Designing a minibinder against an AbiEi antitoxin

The starting design is a helical minibinder of 65 residues that lays its first two helices, and the loop between them, against the bacterial transcriptional regulator AbiEi, the antitoxin of a type IV toxin–antitoxin system. All structures and outcomes here are computed, and none has been tested experimentally.

Target sequence: MRQLLHSLYALASAERYLFTPEDLRGLLPELSDGAFKTLLSRADRSGLLRRVCRGLYVFEPAAPRDGLLLFHAAARLRANHFNYISLETALSDAGAISQVPISWLTVMSSARSSRIDCGRWGTLEFVHTRQQPADVAEHLQYDARCRLWRATTQLALRDMRATRRSMDLVAPDRMDGSSTDEPV

Starting design: KISEEVEEAVKHMIYSGNNSIPDSLAILAKKFKDDPKELKKAFKKVLKKSGKNGEEILEAFEEAI

Predicted starting complex, target first:
């Protein structure tokens, strides 16, 4: 425990505070698999290295606490895939949904669709897309705070229709994607 | 603002280990196809801080355009 925490206090920052078991295993190469799993369970109970979901841990002392953990988790969980913020999350952030979704992040992803319970941080939903990066690039803006590409309102609405999401909460005057797509 | 978006995206490709590098390069190449000099300028600014990893990213970008 103390050796792991020493390594994490030295390594972690606001830029890197989410860790996979593989990341953590690399800090403790001498432990058996059983001892390693026991250590992760103890770390979670301590409140310093909490399990966010299967395959991802947060080092709480380094967490920036900016409300963006689910976004950063999505980026880390699928770092080798094409992903962008879309659907209800993109529409809500653009003001196109009449009610604000709570603790639910929707991300289009080249990997398979998945819904991940992240406990106190909420729900992370990946929705599969066959779209290639170049095909939608003009409708993507990089969001440095979220560390993800983000769909414009136009693309988010197109994705809603393509994936047969409910349009009941979309504001009637926004159904054609007429909002500005520039960051505020 | 185009330069700022590109610089932040390139910085996070290099330093934060977020989104796939090939996919992000494809997005940037397409978004800024009509302004490759501005894109190249943003890469060079970030490369001053990144060393070897930045050279590999620039090489991949040159092949993508």
């Amino acid at each position: 425990m103390r050796q792991l925490l020493h390594s994490l206090y030295a390594l972690a920052s606001a830029e890197r505070y989410l860790f996979t078991p593989e990341d953590l295993r690399g800090l403790l190469p001498e432990l058996s698999d059983g001892a390693f799993k026991t250590l992760l369970s103890r770390a979670d109970r301590s409140g310093l290295l909490r399990r966010v979901c299967r395959g991802l841990y947060v080092f709480e002392p380094a967490a920036p606490r900016d409300g963006l953990l689910l976004f950063h988790a999505a980026a880390r969980l699928r770092a080798n895939h094409f992903n962008y913020i879309s659907l209800e999350t993109a529409l809500s952030d653009a003001g196109a949904i009449s009610q604000v979704p709570i603790s639910w992040l929707t991300v289009m992803s080249s990997a398979r669709s998945s819904r991940i319970d992240c406990g106190r941080w909420g729900t992370l939903e990946f929705v599969h897309t066959r779209q290639q990066p170049a095909d939608v690039a003009e409708h993507l803006q990089y969001d440095a705070r979220c560390r993800l590409w983000r769909a414009t309102t136009q693309l988010a609405l197109r994705d809603m229709r393509a994936t047969r999401r409910s349009m009941d909460l979309v504001a009637p005057d926004r159904m054609d994607g007429s909002s500005t797509d520039e960051p505020v | 603002k185009i330069s700022e978006e590109v610089e932040e995206a390139v910085k996070h490709m290099i330093y934060s280990g977020n989104n796939s590098i090939p996919d992000s390069l494809a997005i940037l190449a397409k978004k800024f196809k009509d302004d490759p000099k501005e894109l190249k300028k943003a890469f060079k600014k970030v490369l001053k801080k990144s060393g070897k990893n930045g050279e590999e990213i620039l090489e991949a970008f040159e092949e993508a355009i």

Binder helix 1 runs over target Y142, the loop reaches target A75, A79 and R147, and helix 2 covers a largely hydrophobic patch around target F82 and W149. Below, substitutions are always in the binder, and residues numbered above 65 belong to the target.

The first variant is H12D+N18D. H12, in helix 1, hydrogen-bonds to Y142 and contacts A144 and R147, while loop residue N18 touches A75 and hydrogen-bonds to Y142 and the R147 backbone. Predicted binding surpasses that of the starting design, making this the current lead. D12 keeps the bond to Y142, and D18 rests on A75 and R76 and forms a salt bridge with R147. Negative charge plausibly suits this arginine-bearing surface, though neither substitution is tested alone.

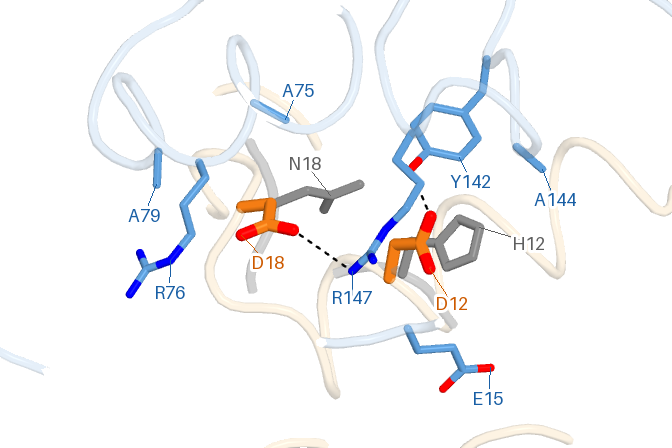
H12D and N18D near target R76, Y142 and R147, with old side chains gray, new ones orange and target residues blue. These views use one predicted model apiece and draw its polar contacts as dashes; only those that persist from model to model count as bonds in the text.

In K11E+K30M, K11 of helix 1 has no lasting target contact, and K30 of helix 2 lies against A137. For modelled binding, the pair is detrimental. E11 still makes no steady contact and M30 still meets A137, so the contacts leave the loss unexplained.

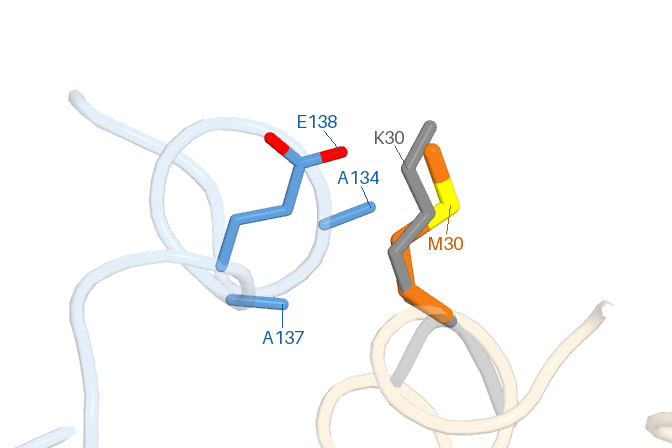
K30M beside target A134, A137 and E138.

D18S+D23A replaces the aspartate paired with R147 and another, in helix 2, that hydrogen-bonds to the F82 backbone and lies on F82 and P133. Predicted binding is essentially unchanged, and the current lead stays. S18 only grazes the target, while A23 retains the nonpolar contacts. Either both polar interactions are dispensable or the substitutions offset each other.

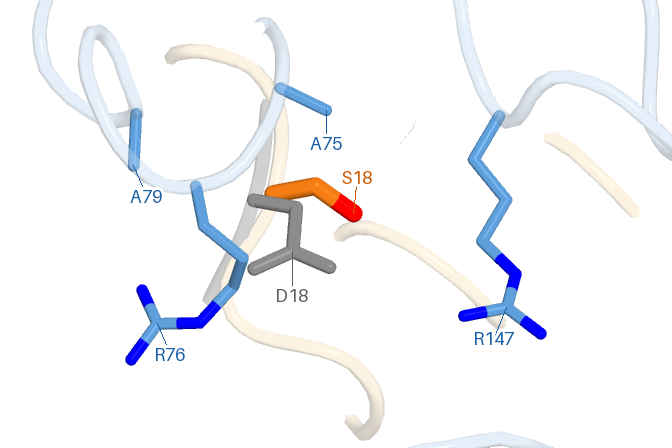
D18S near target A75, R76 and R147.

D23M+I27Y changes D23 along with I27, which nestles among F82, P133, A137, L140 and W149. Here the prediction is that binding is sharply down. The complex has no reliable placement; a tyrosine may be too bulky for the patch, but the methionine could also contribute.

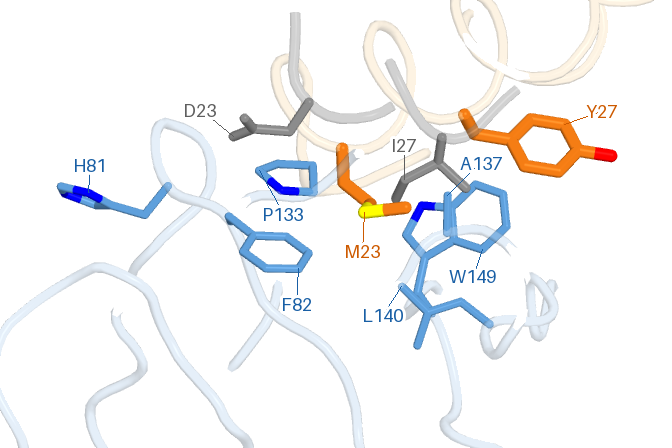
D23M and I27Y with target F82, P133, L140 and W149.

A9L+D18E+K30E alters A9, which faces Y142 and W149 from helix 1, the salt-bridging D18, and K30 over A137. In the model, this variant performs far worse than the current lead. No dependable binding mode emerges. Crowding by leucine and repulsion between E30 and nearby E138 are both possible.

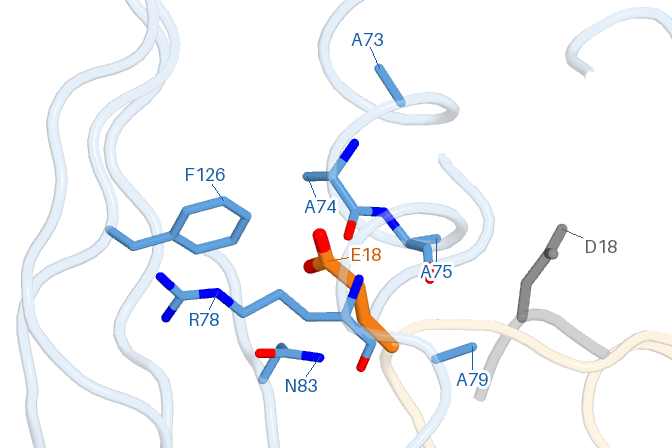
D18E overlaid on the earlier design's pose, near target A75, R78 and A79.

D12E+S20G+K30Q involves D12, bonded to Y142, K30 on A137, and loop residue S20, whose backbone hydrogen-bonds to that of A79. The model puts affinity much lower than before. It cannot place the binder with confidence. Glycine might loosen the loop, or glutamate overshoot Y142.

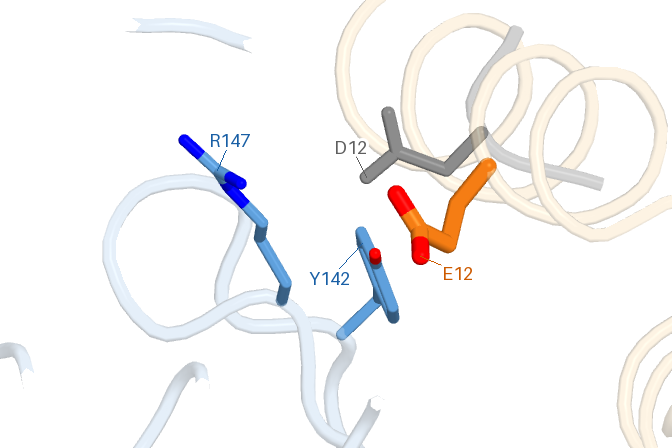
D12E near target Y142 and R147.

D18E+A26L lengthens D18, at A75, R76 and R147, and enlarges A26, a helix 2 residue that just brushes P133. Predicted binding trails far behind the current lead. Again the pose is uncertain. Both D18E variants fare badly, suggesting that reach matters as well as charge, though each carries other changes.

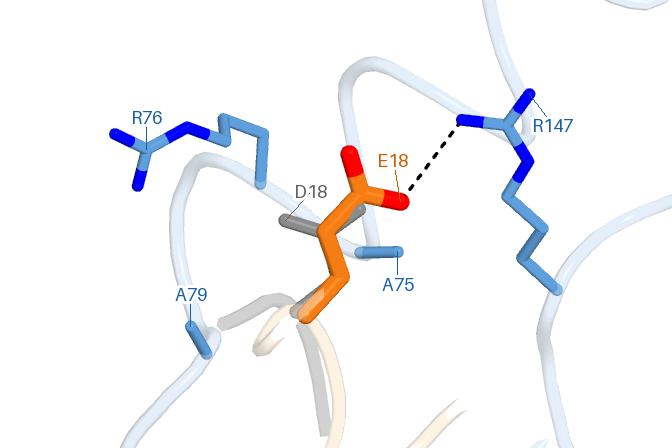
D18E beside target A75, R76 and R147.

D12K+I27V reverses the charge next to Y142 and trims the isoleucine in the hydrophobic patch. For computed binding, this is detrimental. V27 keeps the same partners, and helix 2 gains contacts, including a salt bridge from K33 to E138. However, K12 lacks the hydrogen bond to Y142, and E5 and E8 lose that tyrosine too, so helix 1 seems to have slipped.

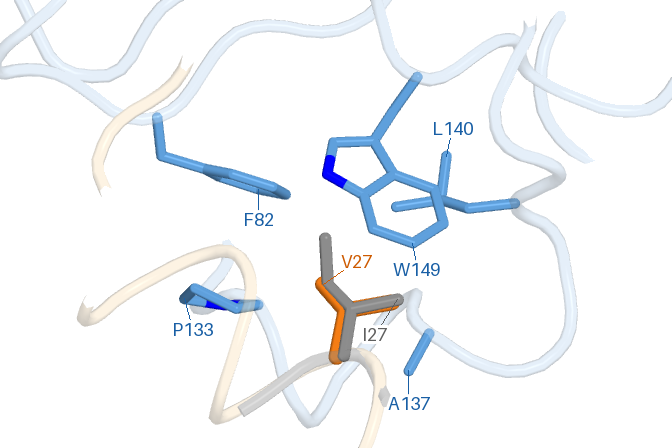
I27V among target F82, P133, A137, L140 and W149.

D12E+D23E extends the aspartates bonded to Y142 and to the F82 backbone. When it is introduced, predicted binding is greatly weakened. No trustworthy pose results. The charges are unchanged, so the extra length is the likely problem at one or both sites.

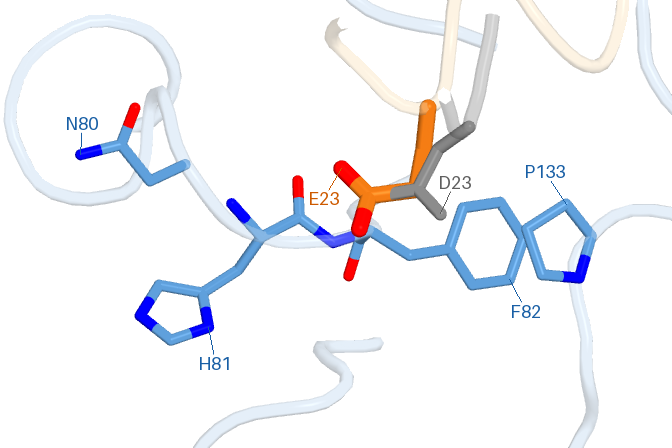
D23E near target H81, F82 and P133.

E8D+N53S shortens E8, which lies on Y142 and A144 from helix 1, and replaces N53, in a loop with no steady target contact. The computed call is that binding is flat, and neither change is kept. D8 has the same partners, and the salt bridge from D18 to R147 disappears at no evident net cost.

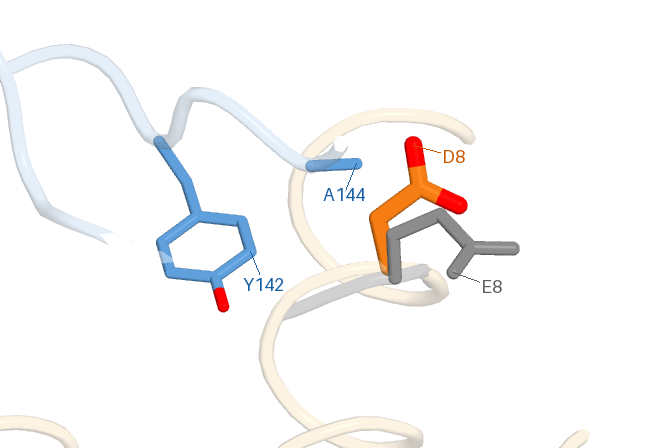
E8D beside target Y142 and A144.

N19Q changes a loop residue that hydrogen-bonds to Y142 and the R147 backbone. The variant is predicted to perform better and becomes the current lead. Q19 keeps only the backbone bond, and D18 loses its bridge to R147. The gain belongs to glutamine, though the contacts do not explain it; perhaps the longer amide reaches the backbone more comfortably.

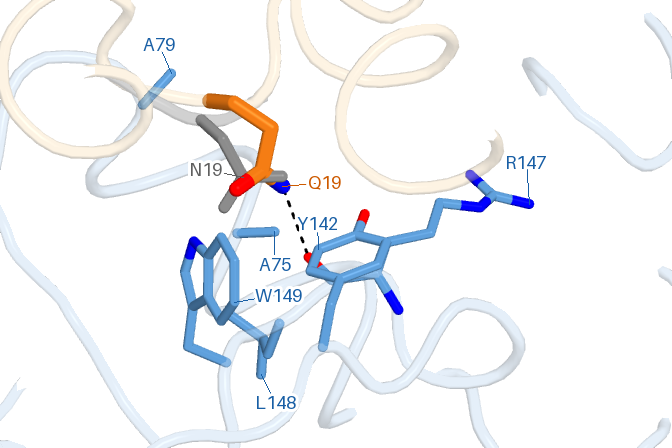
N19Q with target Y142, R147 and W149.

S20D+S24T replaces S20, paired with the A79 backbone and touching N80, and S24, which hydrogen-bonds to W149 from helix 2. The model suggests much lower affinity than before. It finds no convincing pose, so the effects of the added charge and the added methyl group cannot be separated here.

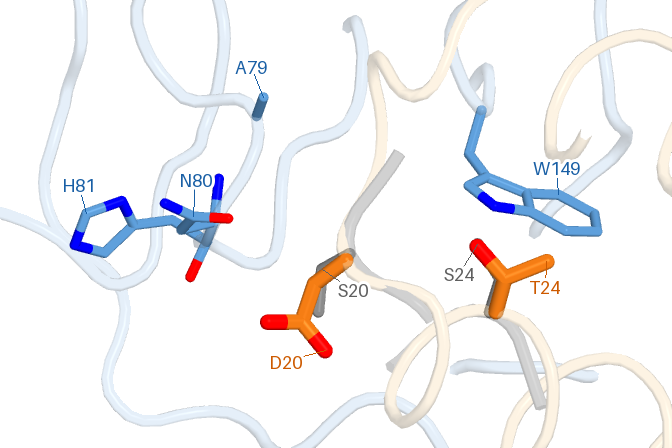
S20D and S24T near target A79, N80 and W149.

E8D+F43I shortens the glutamate on Y142 and A144 and changes F43, a helix 3 residue without steady target contact. Predicted binding surpasses that of the current lead, and both are carried forward. D8 keeps those partners and I43 stays off the interface. Since E8D was in a neutral variant earlier, F43I may help through the binder's own packing, but the background has also changed.

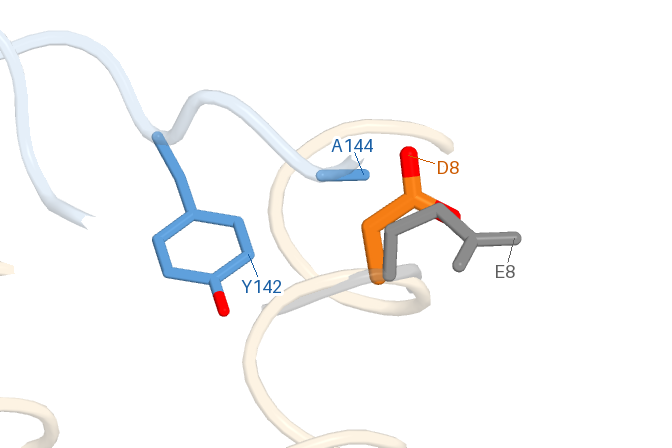
E8D against target Y142 and A144.

Y15R+S20D alters Y15, in helix 1 with no persistent target contact, and S20 at the A79 backbone. The modelled effect on binding is detrimental. D20 preserves the backbone bond and touches N80, while R15 meets the target's E15 but also approaches R147. Repulsion there is plausible, although both S20D variants lose ground, so the aspartate is suspect too.

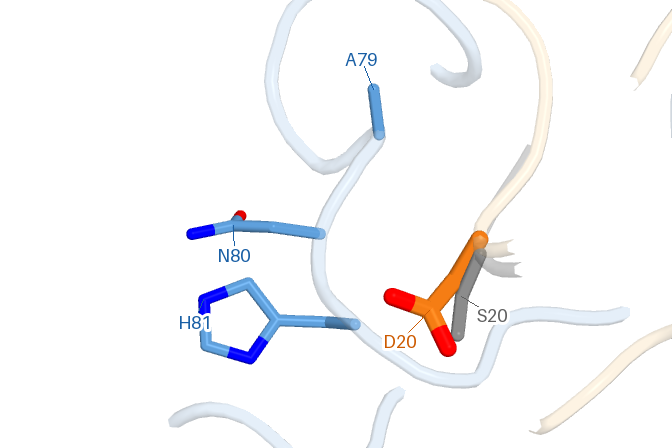
S20D beside target A79, N80 and H81.

I27M+K30M substitutes the isoleucine in the hydrophobic patch and the lysine lying on A134 and A137. With these in place, predicted binding is severely weakened. Both methionines keep the old partners, but A9 and S24 no longer pack against W149. Flexible methionine may seat the helix less well than branched isoleucine, and K30M was also part of an earlier loss.

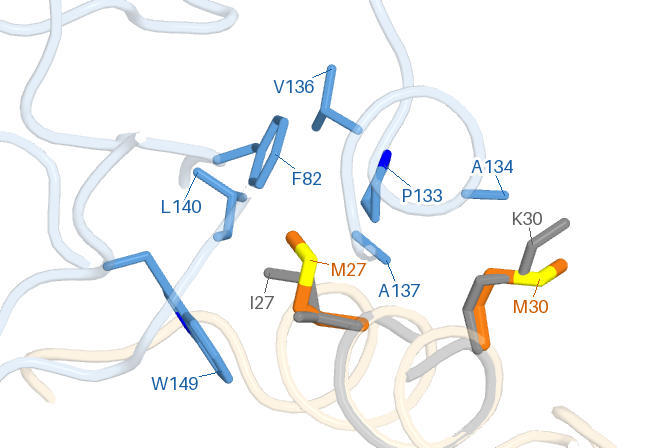
I27M and K30M with target F82, A134, A137 and W149.

A9Y+K31H changes A9, against Y142 and W149, and K31 of helix 2, which lies on A137 and hydrogen-bonds to the L140 backbone. Computed binding is steeply down. H31 bonds to the backbones of A137 and L140, and D18 regains its bridge to R147, yet Y9 loses W149 while E5 and D8 lose Y142. The large ring probably pushes helix 1 away.

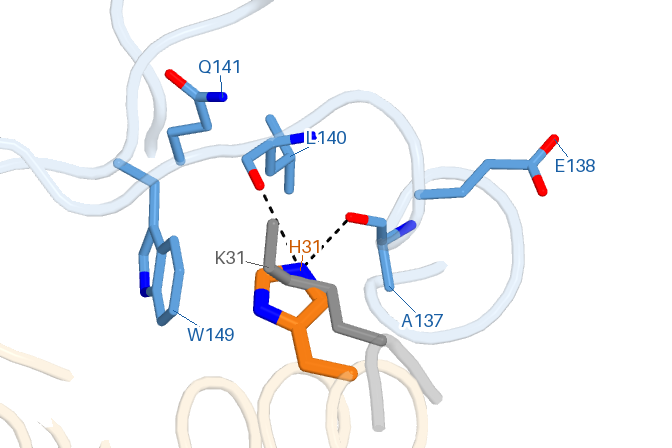
K31H near target A137, L140 and W149.

D23A+S24T+E62D replaces D23, bonded to the F82 backbone, S24, bonded to W149, and E62, in helix 4 off the interface. In the prediction it performs better, and it becomes the current lead. Both hydrogen bonds go, as does a salt bridge from K33 to E138. A23 still rests on F82 and P133, T24 skims W149, and K31 now packs against that tryptophan. A less polar face may suit this patch, though no single substitution can take the credit.

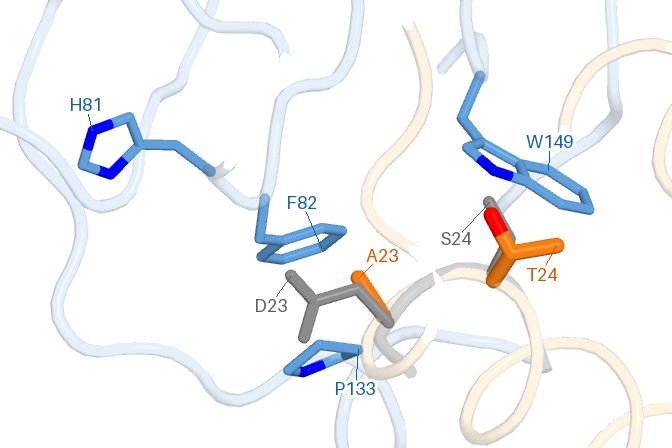
D23A and S24T with target F82, P133 and W149.

A9N puts an amide in place of the methyl group facing Y142 and W149. The model leaves affinity far lower than before. N9 touches both rings, while E5 loses Q141 and S20 picks up N80. Taken with the leucine and tyrosine variants, this suggests there is little room for anything larger than alanine.

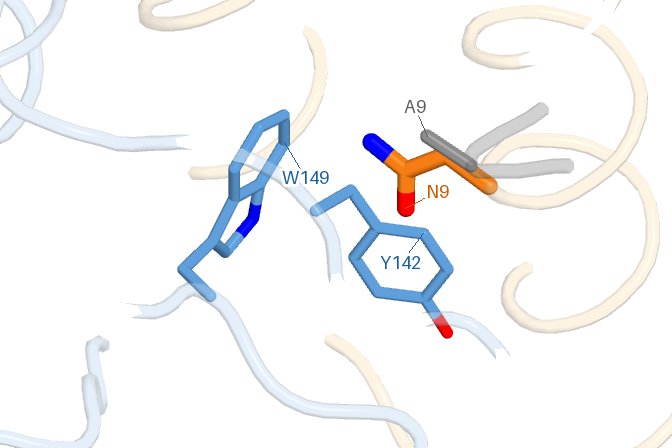
A9N beside target Y142 and W149.

The best design overall is therefore the D23A+S24T+E62D variant, which also carries E8D, H12D, N18D, N19Q and F43I. It is predicted to bind far better than the start, with a confidently modelled interface in which D18 now pairs with R76.

Final design: KISEEVEDAVKDMIYSGDQSIPATLAILAKKFKDDPKELKKAIKKVLKKSGKNGEEILEAFDEAI

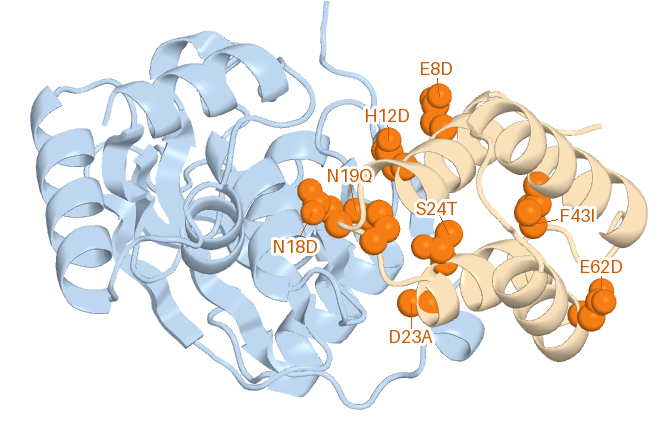
The final complex, with the target pale blue, the binder pale orange and side chains that differ from the start as orange spheres.

The predictions favor a binder that holds target Y142 with E5, an acidic residue at 8 and a hydrogen-bonding aspartate at 12, with alanine at 9 fitting against Y142 and W149. In the loop they favor aspartate at 18 near the target's arginines, although the bridge to R147 is dispensable, glutamine at 19 for the R147 backbone, and serine at 20 for backbone pairing with A79. On helix 2 they favor small residues at 23 and 24, isoleucine at 27 and leucine at 28 over the hydrophobic patch, and lysines at 30 and 31 along A137.

The clearest thing to avoid is enlarging position 9. On the weaker evidence of combined substitutions, the predictions also disfavor glutamate at 12, 18 or 23, positive charge at 12 or 15, aspartate or glycine at 20, and replacing I27 or K30. Close fit appears to matter more to this target than additional hydrogen bonds or salt bridges.